The target is a PIN domain-containing protein from Gammaproteobacteria, and the binder is a nanobody.

Target sequence: MIHFDTNALIALPHWARAGHPLVKRVVQGEAAAVCAAVWYEYLLGPLADGESELAHAFLSGRVEPMLEEDAVLGAELFNAAGRRRTLRTDALIAAAAIRAGADFVTLNVTDFQPFVVHGLRLVPASLA

Starting binder sequence: QVQLQESGGGLVQAGGSLRLSCAASGSISSDQGMGWYRQAPGKQREFVAISLEDGAIYAGSVKGRFTISRDNAKNTVYLQMNSLEPEDTAVYYCNVYVDDRDYWGQGTQVTVSA

Here is the predicted structure of the unmutated complex.
């Protein structure tokens, strides 16, 4: 299972067309998803025509709901990381990825690094 | 530079089939995606399918009905469209992504009558 952050999902059309290794994992059968918070941020745009449909097709429509336990863990992650306002949404996204037991892909590793000690599995994203 | 030429569009009755072709000029690596988008009147262009080295990705609306295939020796991508519906009526555009740039064909009209 792979979960994508918003900035990784924005890069996805280029990664797909360039044959990125993470895209190859998914095309070969590994499940890919985002949480609803990521999907919301992604849809705020701006998006080029057809990009959201490509992203949705790549995920096989796996936009996972946010659950009460994501709120609980997300608050714990946020507080443990020093309560910075810029991490409010990131903590929720990280909580959903941890609950899914997913490899987590982001272009903003610095913001998610504090969550690794709490079970977030960061995967390096190499840009093509 | 890459130039793309689509062909195979036309008028077909619902339930029918068409096969689109897109021939590319220039160098395209086998690990570079080639695909199809479409634009219906009054709508934004939407994703249809992309052929990748290790498989393909399809929009949910066409999955199971459309098949993308690729002949790298001819630098050509194909879209086999089966069980066509009036909602598939659109201009179909070929796309490739080379050297961090998207290239687009001029489009071929597909019209599906009820």
């Amino acid at each position: 299972m792979i979960h994508f952050d918003t900035n990784a999902l924005i890069a996805l059309p280029h990664w797909a067309r360039a044959g990125h290794p993470l895209v190859k994992r998914v095309v070969q059968g590994e499940a890919a998803a985002v949480c609803a918070a990521v999907w919301y941020e992604y849809l705020l745009g701006p998006l080029a025509d057809g990009e959201s449909e490509l992203a949705h097709a790549f995920l096989s429509g796996r936009v996972e709901p946010m659950l009460e336990e994501d709120a609980v863990l997300g608050a714990e992650l946020f507080n443990a990381a020093g309560r910075r306002r810029t991490l409010r949404t990131d903590a929720l996204i990280a909580a959903a990825a941890i609950r899914a037991g997913a490899d987590f892909v982001t272009l903003n590793v610095t913001d998610f690094q504090p969550f690794v000690v709490h079970g977030l599995r960061l995967v390096p994203a190499s840009l093509a | 530079q890459v130039q793309l030429q689509e062909s195979g569009g036309g008028l077909v009755q619902a339930g029918g089939s068409l096969r689109l072709s897109c021939a590319a000029s220039g160098s395209i690596s086998s690990d570079q995606g080639m695909g199809w988008y479409r634009q219906a009147p009054g709508k934004q262009r939407e994703f249809v399918a992309i052929s990748l080295e290790d498989g393909a990705i399809y929009a949910g609306s066409v999955k199971g009905r459309f098949t993308i295939s690729r002949d790298n020796a001819k630098n050509t991508v194909y879209l086999q469209m089966n069980s066509l519906e009036p909602e598939d009526t659109a201009v179909y555009y070929c796309n490739v992504y080379v050297d961090d740039r998207d290239y687009w064909g001029q489009g071929t009209q597909v019209t599906v009558s009820a």

Every structure and every outcome here is computed, not measured, so please hear each binding effect as a model's prediction. Residues are numbered sequentially along each chain, not by an antibody scheme.

The first mutant is I57R + Y97T. In the parent, the binder's Ile57, in the second binding loop (CDR2), sits against the target's Val27, Ala57 and Phe58, a greasy patch. The binder's Tyr97, in CDR3, hydrogen-bonds to the target's His14 and also lies against Arg17. With both substitutions in place, computed binding goes down by a large margin, and the parent stays. The model can't settle on a trustworthy placement for the new side chains. A likely contributor is the charged arginine arriving where the target offers mostly hydrophobic surface, though the pair doesn't tell us how much each change costs.

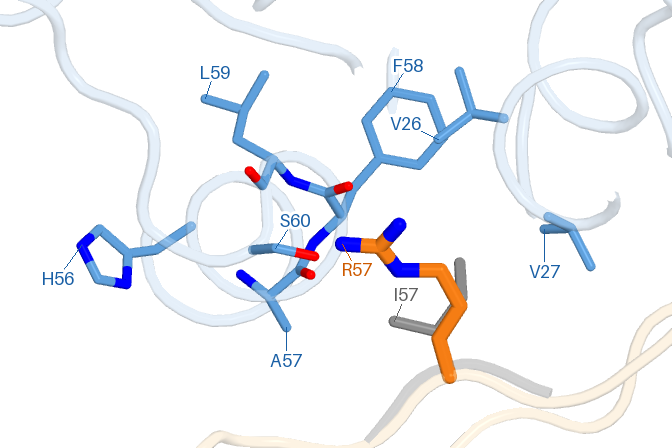
I57R laid onto the earlier design's pose, with the old side chain in gray, the new one in orange and target residues including Val27, Ala57 and Phe58 in blue. These views use one predicted model apiece and draw its polar contacts as dashes; some don't hold up in repeat predictions, and the text doesn't count them.

Next comes a single substitution, D31L, in CDR1. The parent's Asp31 makes only light contact with the target's Arg17, Ala18 and Gly19. This mutant scores above the parent in the computed ranking, so D31L is carried forward. The new Leu31 has no steady contact with the target at all. The contacts therefore don't explain the gain, and it would be a stretch to call this a new hydrophobic anchor.

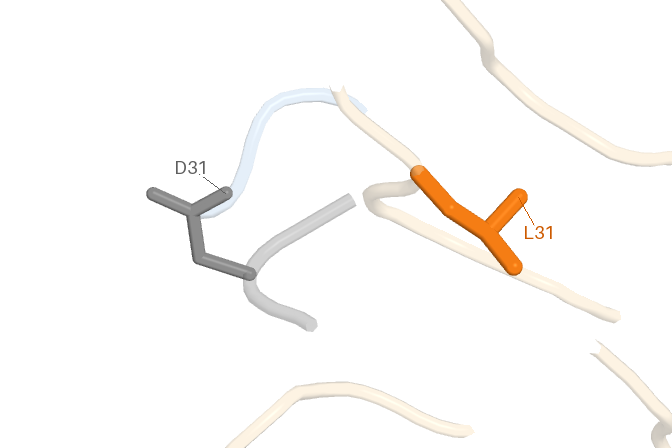
D31L, with the old binder laid onto the new pose; no target residue is close enough to be drawn.

On that new parent we try Q32F + L52K. The binder's Gln32, in CDR1, rests on the target's Ala18, while its Leu52, in CDR2, rests on Ala16. The modelled interaction gets much weaker, and the parent is kept. Neither new residue has a reliable modelled position. One plausible reason is that Lys52 brings positive charge to a region where the target already has Arg17 and Lys24. The phenylalanine may matter too; this mutant can't separate them.

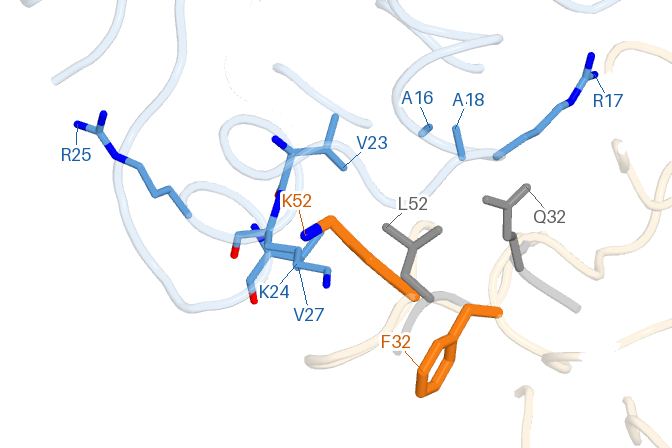
L52K and Q32F laid onto the earlier design's pose, near target residues including Ala16, Arg17, Ala18 and Lys24.

Now we return to the binder's Ile57, this time alone, with I57N. In the current parent, Ile57 touches the target's Val27, Leu54, Ala57 and Phe58. Computed binding falls steeply, and the substitution is dropped. Asparagine is neutral, so charge can't be the whole story at this position. What asparagine shares with arginine is polarity, and a polar side chain is probably a poor match for this hydrophobic pocket. The model gives no dependable contacts for Asn57, so that remains an inference.

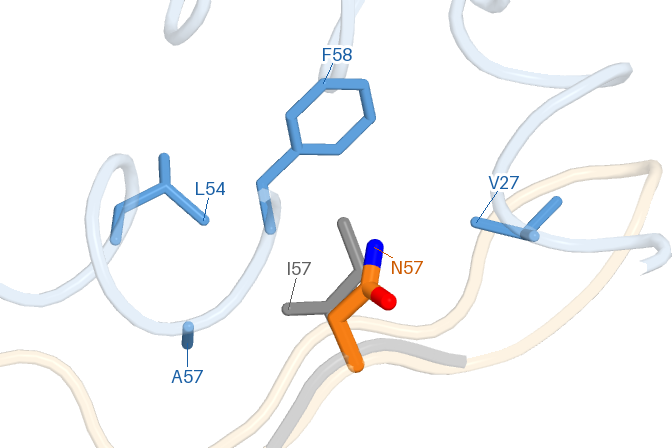
I57N laid onto the earlier design's pose, with the target's Val27, Leu54, Ala57 and Phe58.

The next mutant is I50R + Y97K. The binder's Ile50, in CDR2, lightly touches the target's Arg17 and Leu54. Tyr97 hydrogen-bonds to His14 and lies against His14, Arg17 and Ala18. This double mutant lands far below the parent in predicted binding, and the parent remains in place. Again, the modelled interface is too uncertain to read new contacts from. Both incoming side chains are positively charged, and both old ones sat beside the target's Arg17, so repulsion is a reasonable suspect. Which substitution does more damage is unknown.

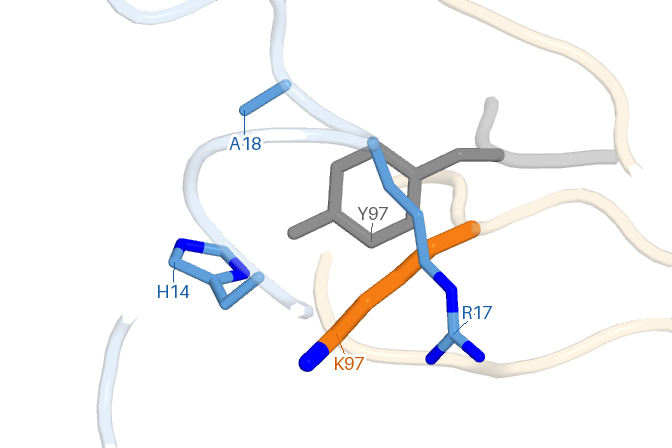
Y97K laid onto the earlier design's pose, with the target's His14, Arg17 and Ala18.

Then G55R + Y97A. Gly55 is a CDR2 residue with no side chain, grazing the target's Val27, and Tyr97 holds the same contacts with His14, Arg17 and Ala18. The outcome is another large predicted loss, so neither substitution is kept. No confident contacts can be assigned to Arg55 or Ala97. Alanine removes both the ring and the hydroxyl of tyrosine, while arginine puts a long charged chain where there was none. Either could hurt, and the result belongs to the pair.

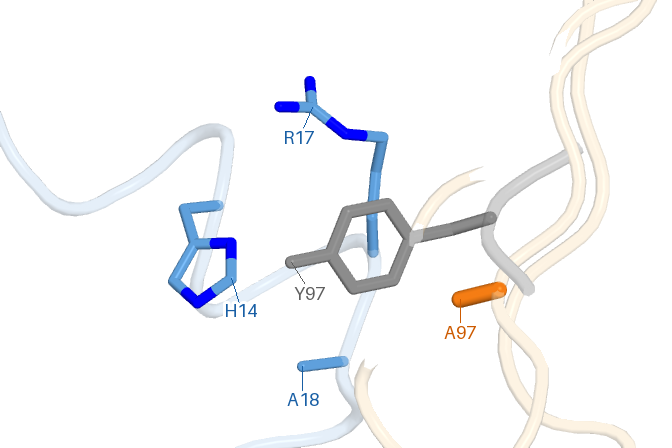
Y97A, with the target's His14, Arg17 and Ala18.

Here is a gentler-looking mutant, L52I + A59I. The binder's Leu52 sits on the target's Ala16, and its Ala59, also in CDR2, just brushes the target's Ala57. The modelled interaction gets weaker, plainly though not drastically, and the parent stands. Ile52 now leans on Val27 instead of Ala16, Ile59 meets the target's Glu53, and the framework residue Gln44 lets go of Asp49. A bulkier hydrophobic chain beside a charged glutamate is not an obvious improvement, but the joint result doesn't isolate it.

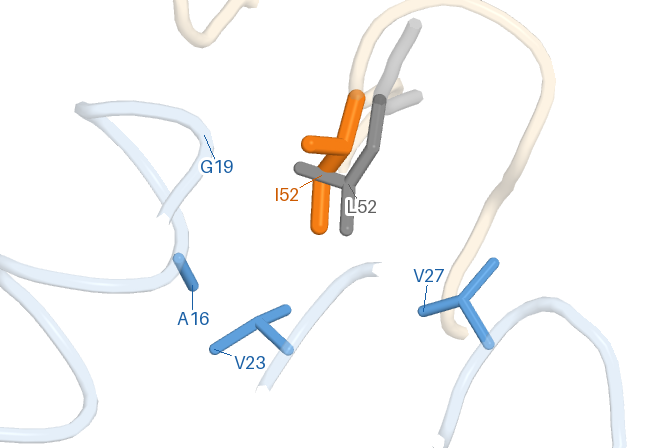
L52I, with the target's Ala16, Gly19, Val23 and Val27.

D54R is a single substitution in CDR2. In the parent, the binder's Asp54 lies against the target's Gln28, with Lys24 close by. Computed binding goes down, again a plain loss, and Asp54 is retained. Arg54 keeps only loose contact with Val27 and Gln28, and the backbone hydrogen bond between the binder's Arg45 and the target's Gly50 disappears. Swapping a negative side chain for a positive one near Lys24 probably trades attraction for repulsion.

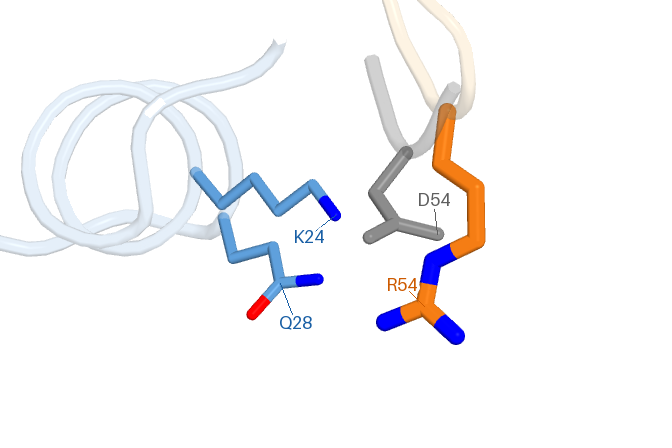
D54R, with the target's Lys24 and Gln28.

The next mutant, L52I + Y58R, reuses one substitution from earlier with a different partner. Leu52 touches the target's Ala16, and the binder's Tyr58, in CDR2, has slight contact with Ala57. This time the prediction is about level with the parent, which therefore stays unchanged. Ile52 shifts to Val27 as it did before, and Arg58 has the same slight contact as the tyrosine. So L52I isn't necessarily harmful, at least in this company, and position 58 looks to be at the edge of the interface.

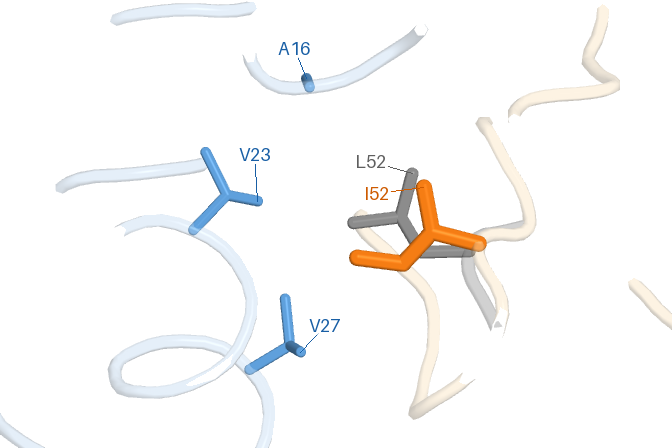
L52I, with the target's Ala16, Val23 and Val27.

Now G33Y + Y58V. The binder's Gly33, in CDR1, makes a backbone-to-backbone hydrogen bond with the target's Arg17, and Tyr58 still only skims Ala57. This mutant scores far above the parent, and both substitutions are carried forward. Tyr33 now covers Ala16 and Arg17, while Val58 touches Ala57 as lightly as before. The Gly33 backbone bond is gone, and so is Tyr97's hydrogen bond to His14. The likeliest reason is the broad aromatic surface Tyr33 adds over Arg17 and Ala16, but the two substitutions came together, so the credit is formally shared.

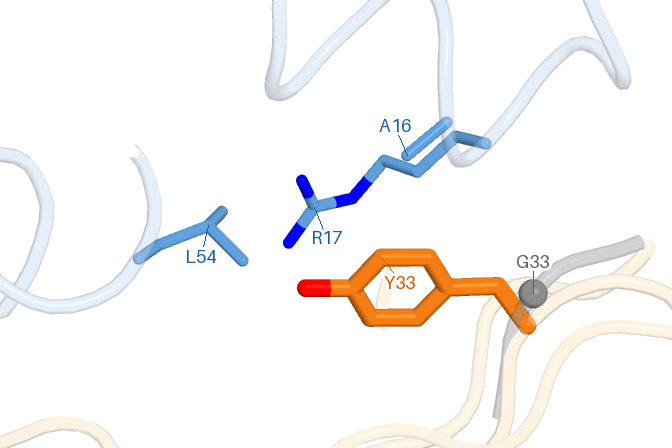
G33Y, with the target's Ala16, Arg17 and Leu54.

With this new parent, we test V58I. Val58 only skims the target's Ala57. The predicted binding hardly moves, and the parent keeps its valine. Ile58 makes the same light contact, which fits the idea that a little extra hydrophobic bulk finds nothing much to do here.

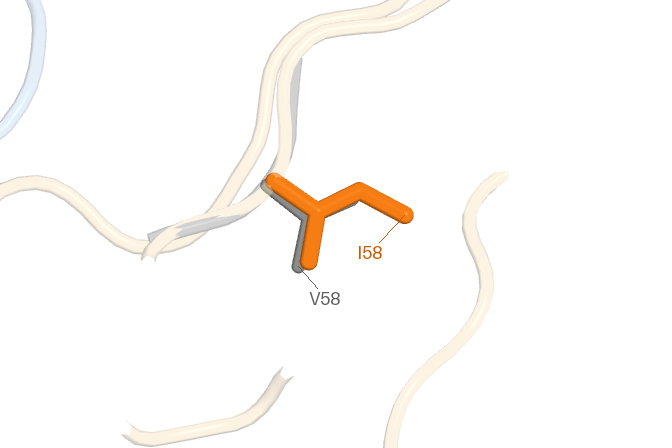
V58I; no target residue is close enough to be drawn.

G55V comes next, on its own. Gly55 is still the small CDR2 residue grazing the target's Val27. The modelled interaction becomes far weaker, and glycine stays. The model offers no trustworthy position for Val55. Valine is hydrophobic and so is its neighbour Val27, so polarity is an unlikely culprit. More probably, there is little room for any side chain.

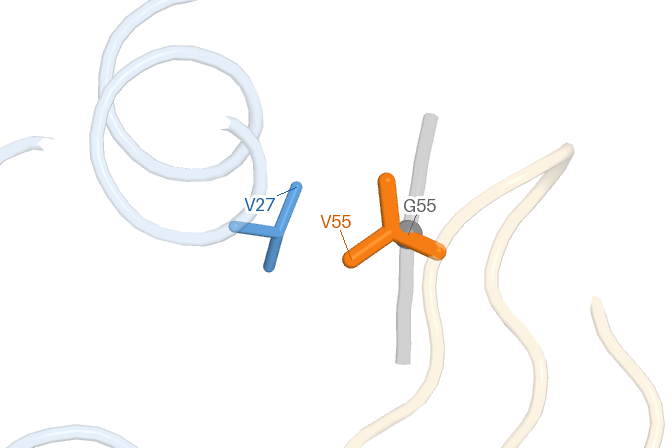
G55V, with the target's Val27.

I50W + D54L changes two CDR2 positions. Ile50 lightly touches the target's Ala16 and Leu54. Asp54 forms a salt bridge with Lys24 and also lies along Lys24 and Gln28. Computed binding drops far below the parent's, and both substitutions are rejected. Trp50 actually makes fuller contact with Ala16 and Leu54, and Leu54 of the binder still touches Lys24. But the salt bridge is gone, and Tyr33 loses its hold on Ala16. A neutral leucine can't replace the aspartate's charge, which may explain part of the loss.

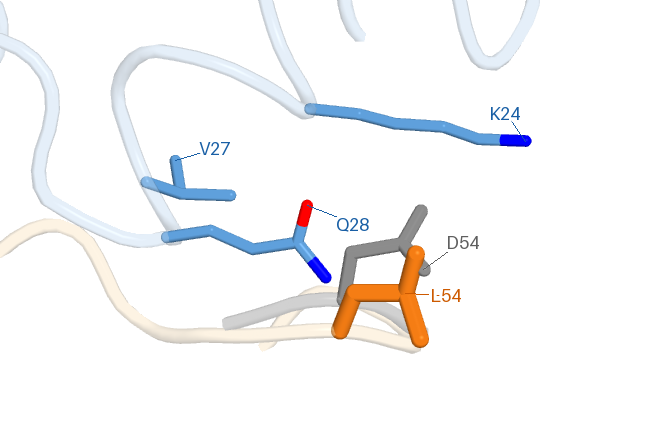
D54L, with the target's Lys24, Val27 and Gln28.

The next mutant is Y33E + Y97S. The binder's Tyr33 covers the target's Ala16 and Arg17, and Tyr97 now rests on Arg17 alone. The result is a large predicted loss, and the parent holds. Neither Glu33 nor Ser97 gets a dependable placement. On charge alone, glutamate beside Arg17 might look attractive, so what seems to be missing is aromatic surface, which both substitutions remove.

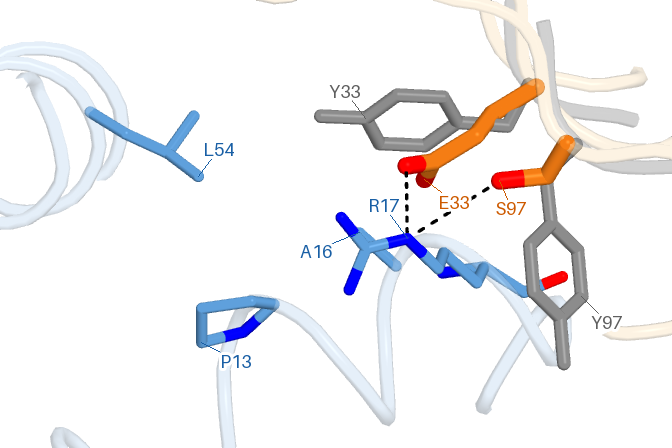
Y33E and Y97S, with the target's Pro13, Ala16, Arg17 and Leu54.

V58Y + Y97W keeps an aromatic ring at position 97. Val58 skims Ala57, and Tyr97 sits on Arg17. Even so, this mutant scores far below the parent, and nothing is carried forward. Tyr58 and Trp97 keep those same contacts, but others fall away: Tyr33 from Ala16, Phe47 from Gly50, and Asp54 from Gln28. The larger tryptophan may be disturbing its surroundings, though the pair leaves that open.

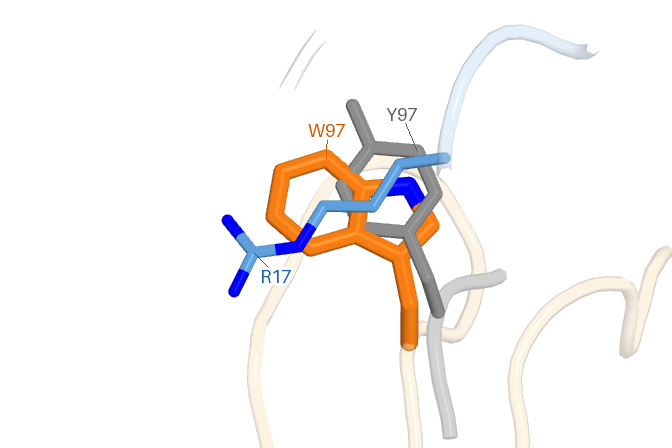
Y97W, with the target's Arg17.

In I50Y + Y97F, Ile50 has its light contact with the target's Ala16 and Leu54, and Tyr97 its contact with Arg17. Predicted binding again falls a long way, and the parent survives. Tyr50 settles on Leu54, Phe97 stays on Arg17, and Tyr33 even gains a hydrogen bond to Arg17 while losing Ala16. These contacts don't account for so large a drop. Phe97 lacks tyrosine's hydroxyl and Tyr50 is bulkier than isoleucine, but we can't choose between them.

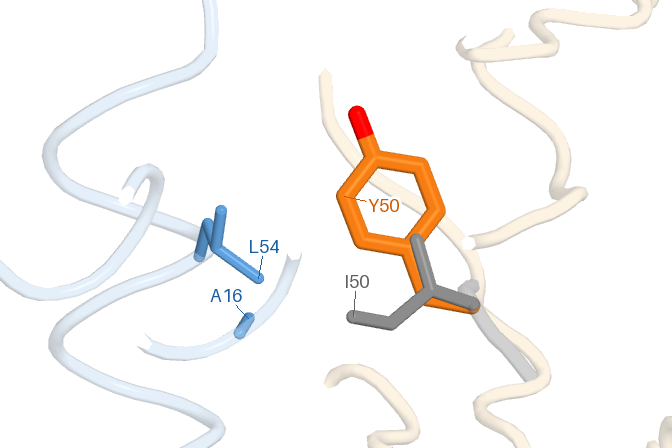
I50Y, with the target's Ala16 and Leu54.

Finally, Q32Y. The binder's Gln32 makes faint contact with the target's Ala16, Arg17 and Gly19. The computed score is about the same as the parent's, so glutamine remains. Tyr32 rests on Gly19, and the framework residue Glu46 is no longer close to the target's Glu53, a pairing of like charges. Those changes look mildly favorable, yet they bring no predicted gain.

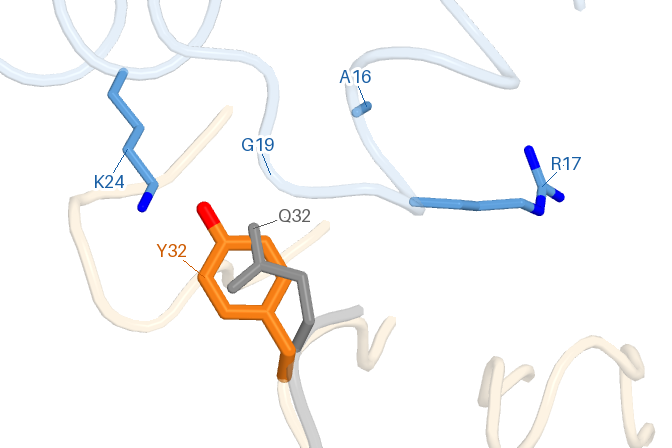
Q32Y, with the target's Ala16, Arg17, Gly19 and Lys24.

The overall best is therefore the parent we end with, carrying D31L + G33Y + Y58V, and its computed binding is far above that of the starting design.

Final binder sequence: QVQLQESGGGLVQAGGSLRLSCAASGSISSLQYMGWYRQAPGKQREFVAISLEDGAIVAGSVKGRFTISRDNAKNTVYLQMNSLEPEDTAVYYCNVYVDDRDYWGQGTQVTVSA

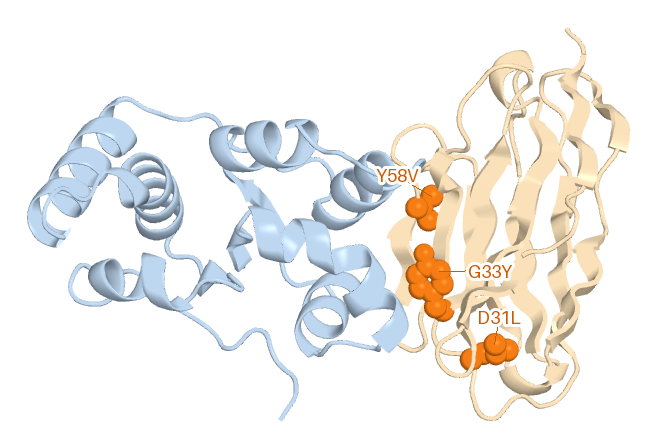
The whole final complex, with the target in pale blue, the binder in pale orange, and the side chains that differ from the start as orange spheres.

So what does this target want, as far as the predictions go? They favor a hydrophobic side chain at binder position 57, facing the target's Val27, Leu54, Ala57 and Phe58. Asparagine alone fails there, and arginine fails in a pair. At 54 they favor a negative charge to meet Lys24: arginine alone is worse, and leucine does badly in company. Position 55 should stay glycine, since even valine is costly.

Around the target's Arg17, the predictions favor tyrosine at 33, with the caution that it arrived alongside Y58V. Tyrosine at 97 also looks worth keeping. Every replacement tried there loses heavily, but always with a second substitution. The same caution applies to isoleucine at 50. Asp102 in CDR3, never varied here, adds a salt bridge to Arg17, and the framework contributes through Gln44, Arg45 and Phe47.

Other positions are more forgiving. Position 58 accepts valine or isoleucine about equally, 32 accepts glutamine or tyrosine, and leucine at 31 helps for reasons the contacts don't show. At 52, leucine is the safe choice: isoleucine gives mixed results, and lysine appears only in a mutant that fails badly. Above all, avoid polar groups against the hydrophobic patch, added positive charge near Arg17 and Lys24, and bulk at Gly55.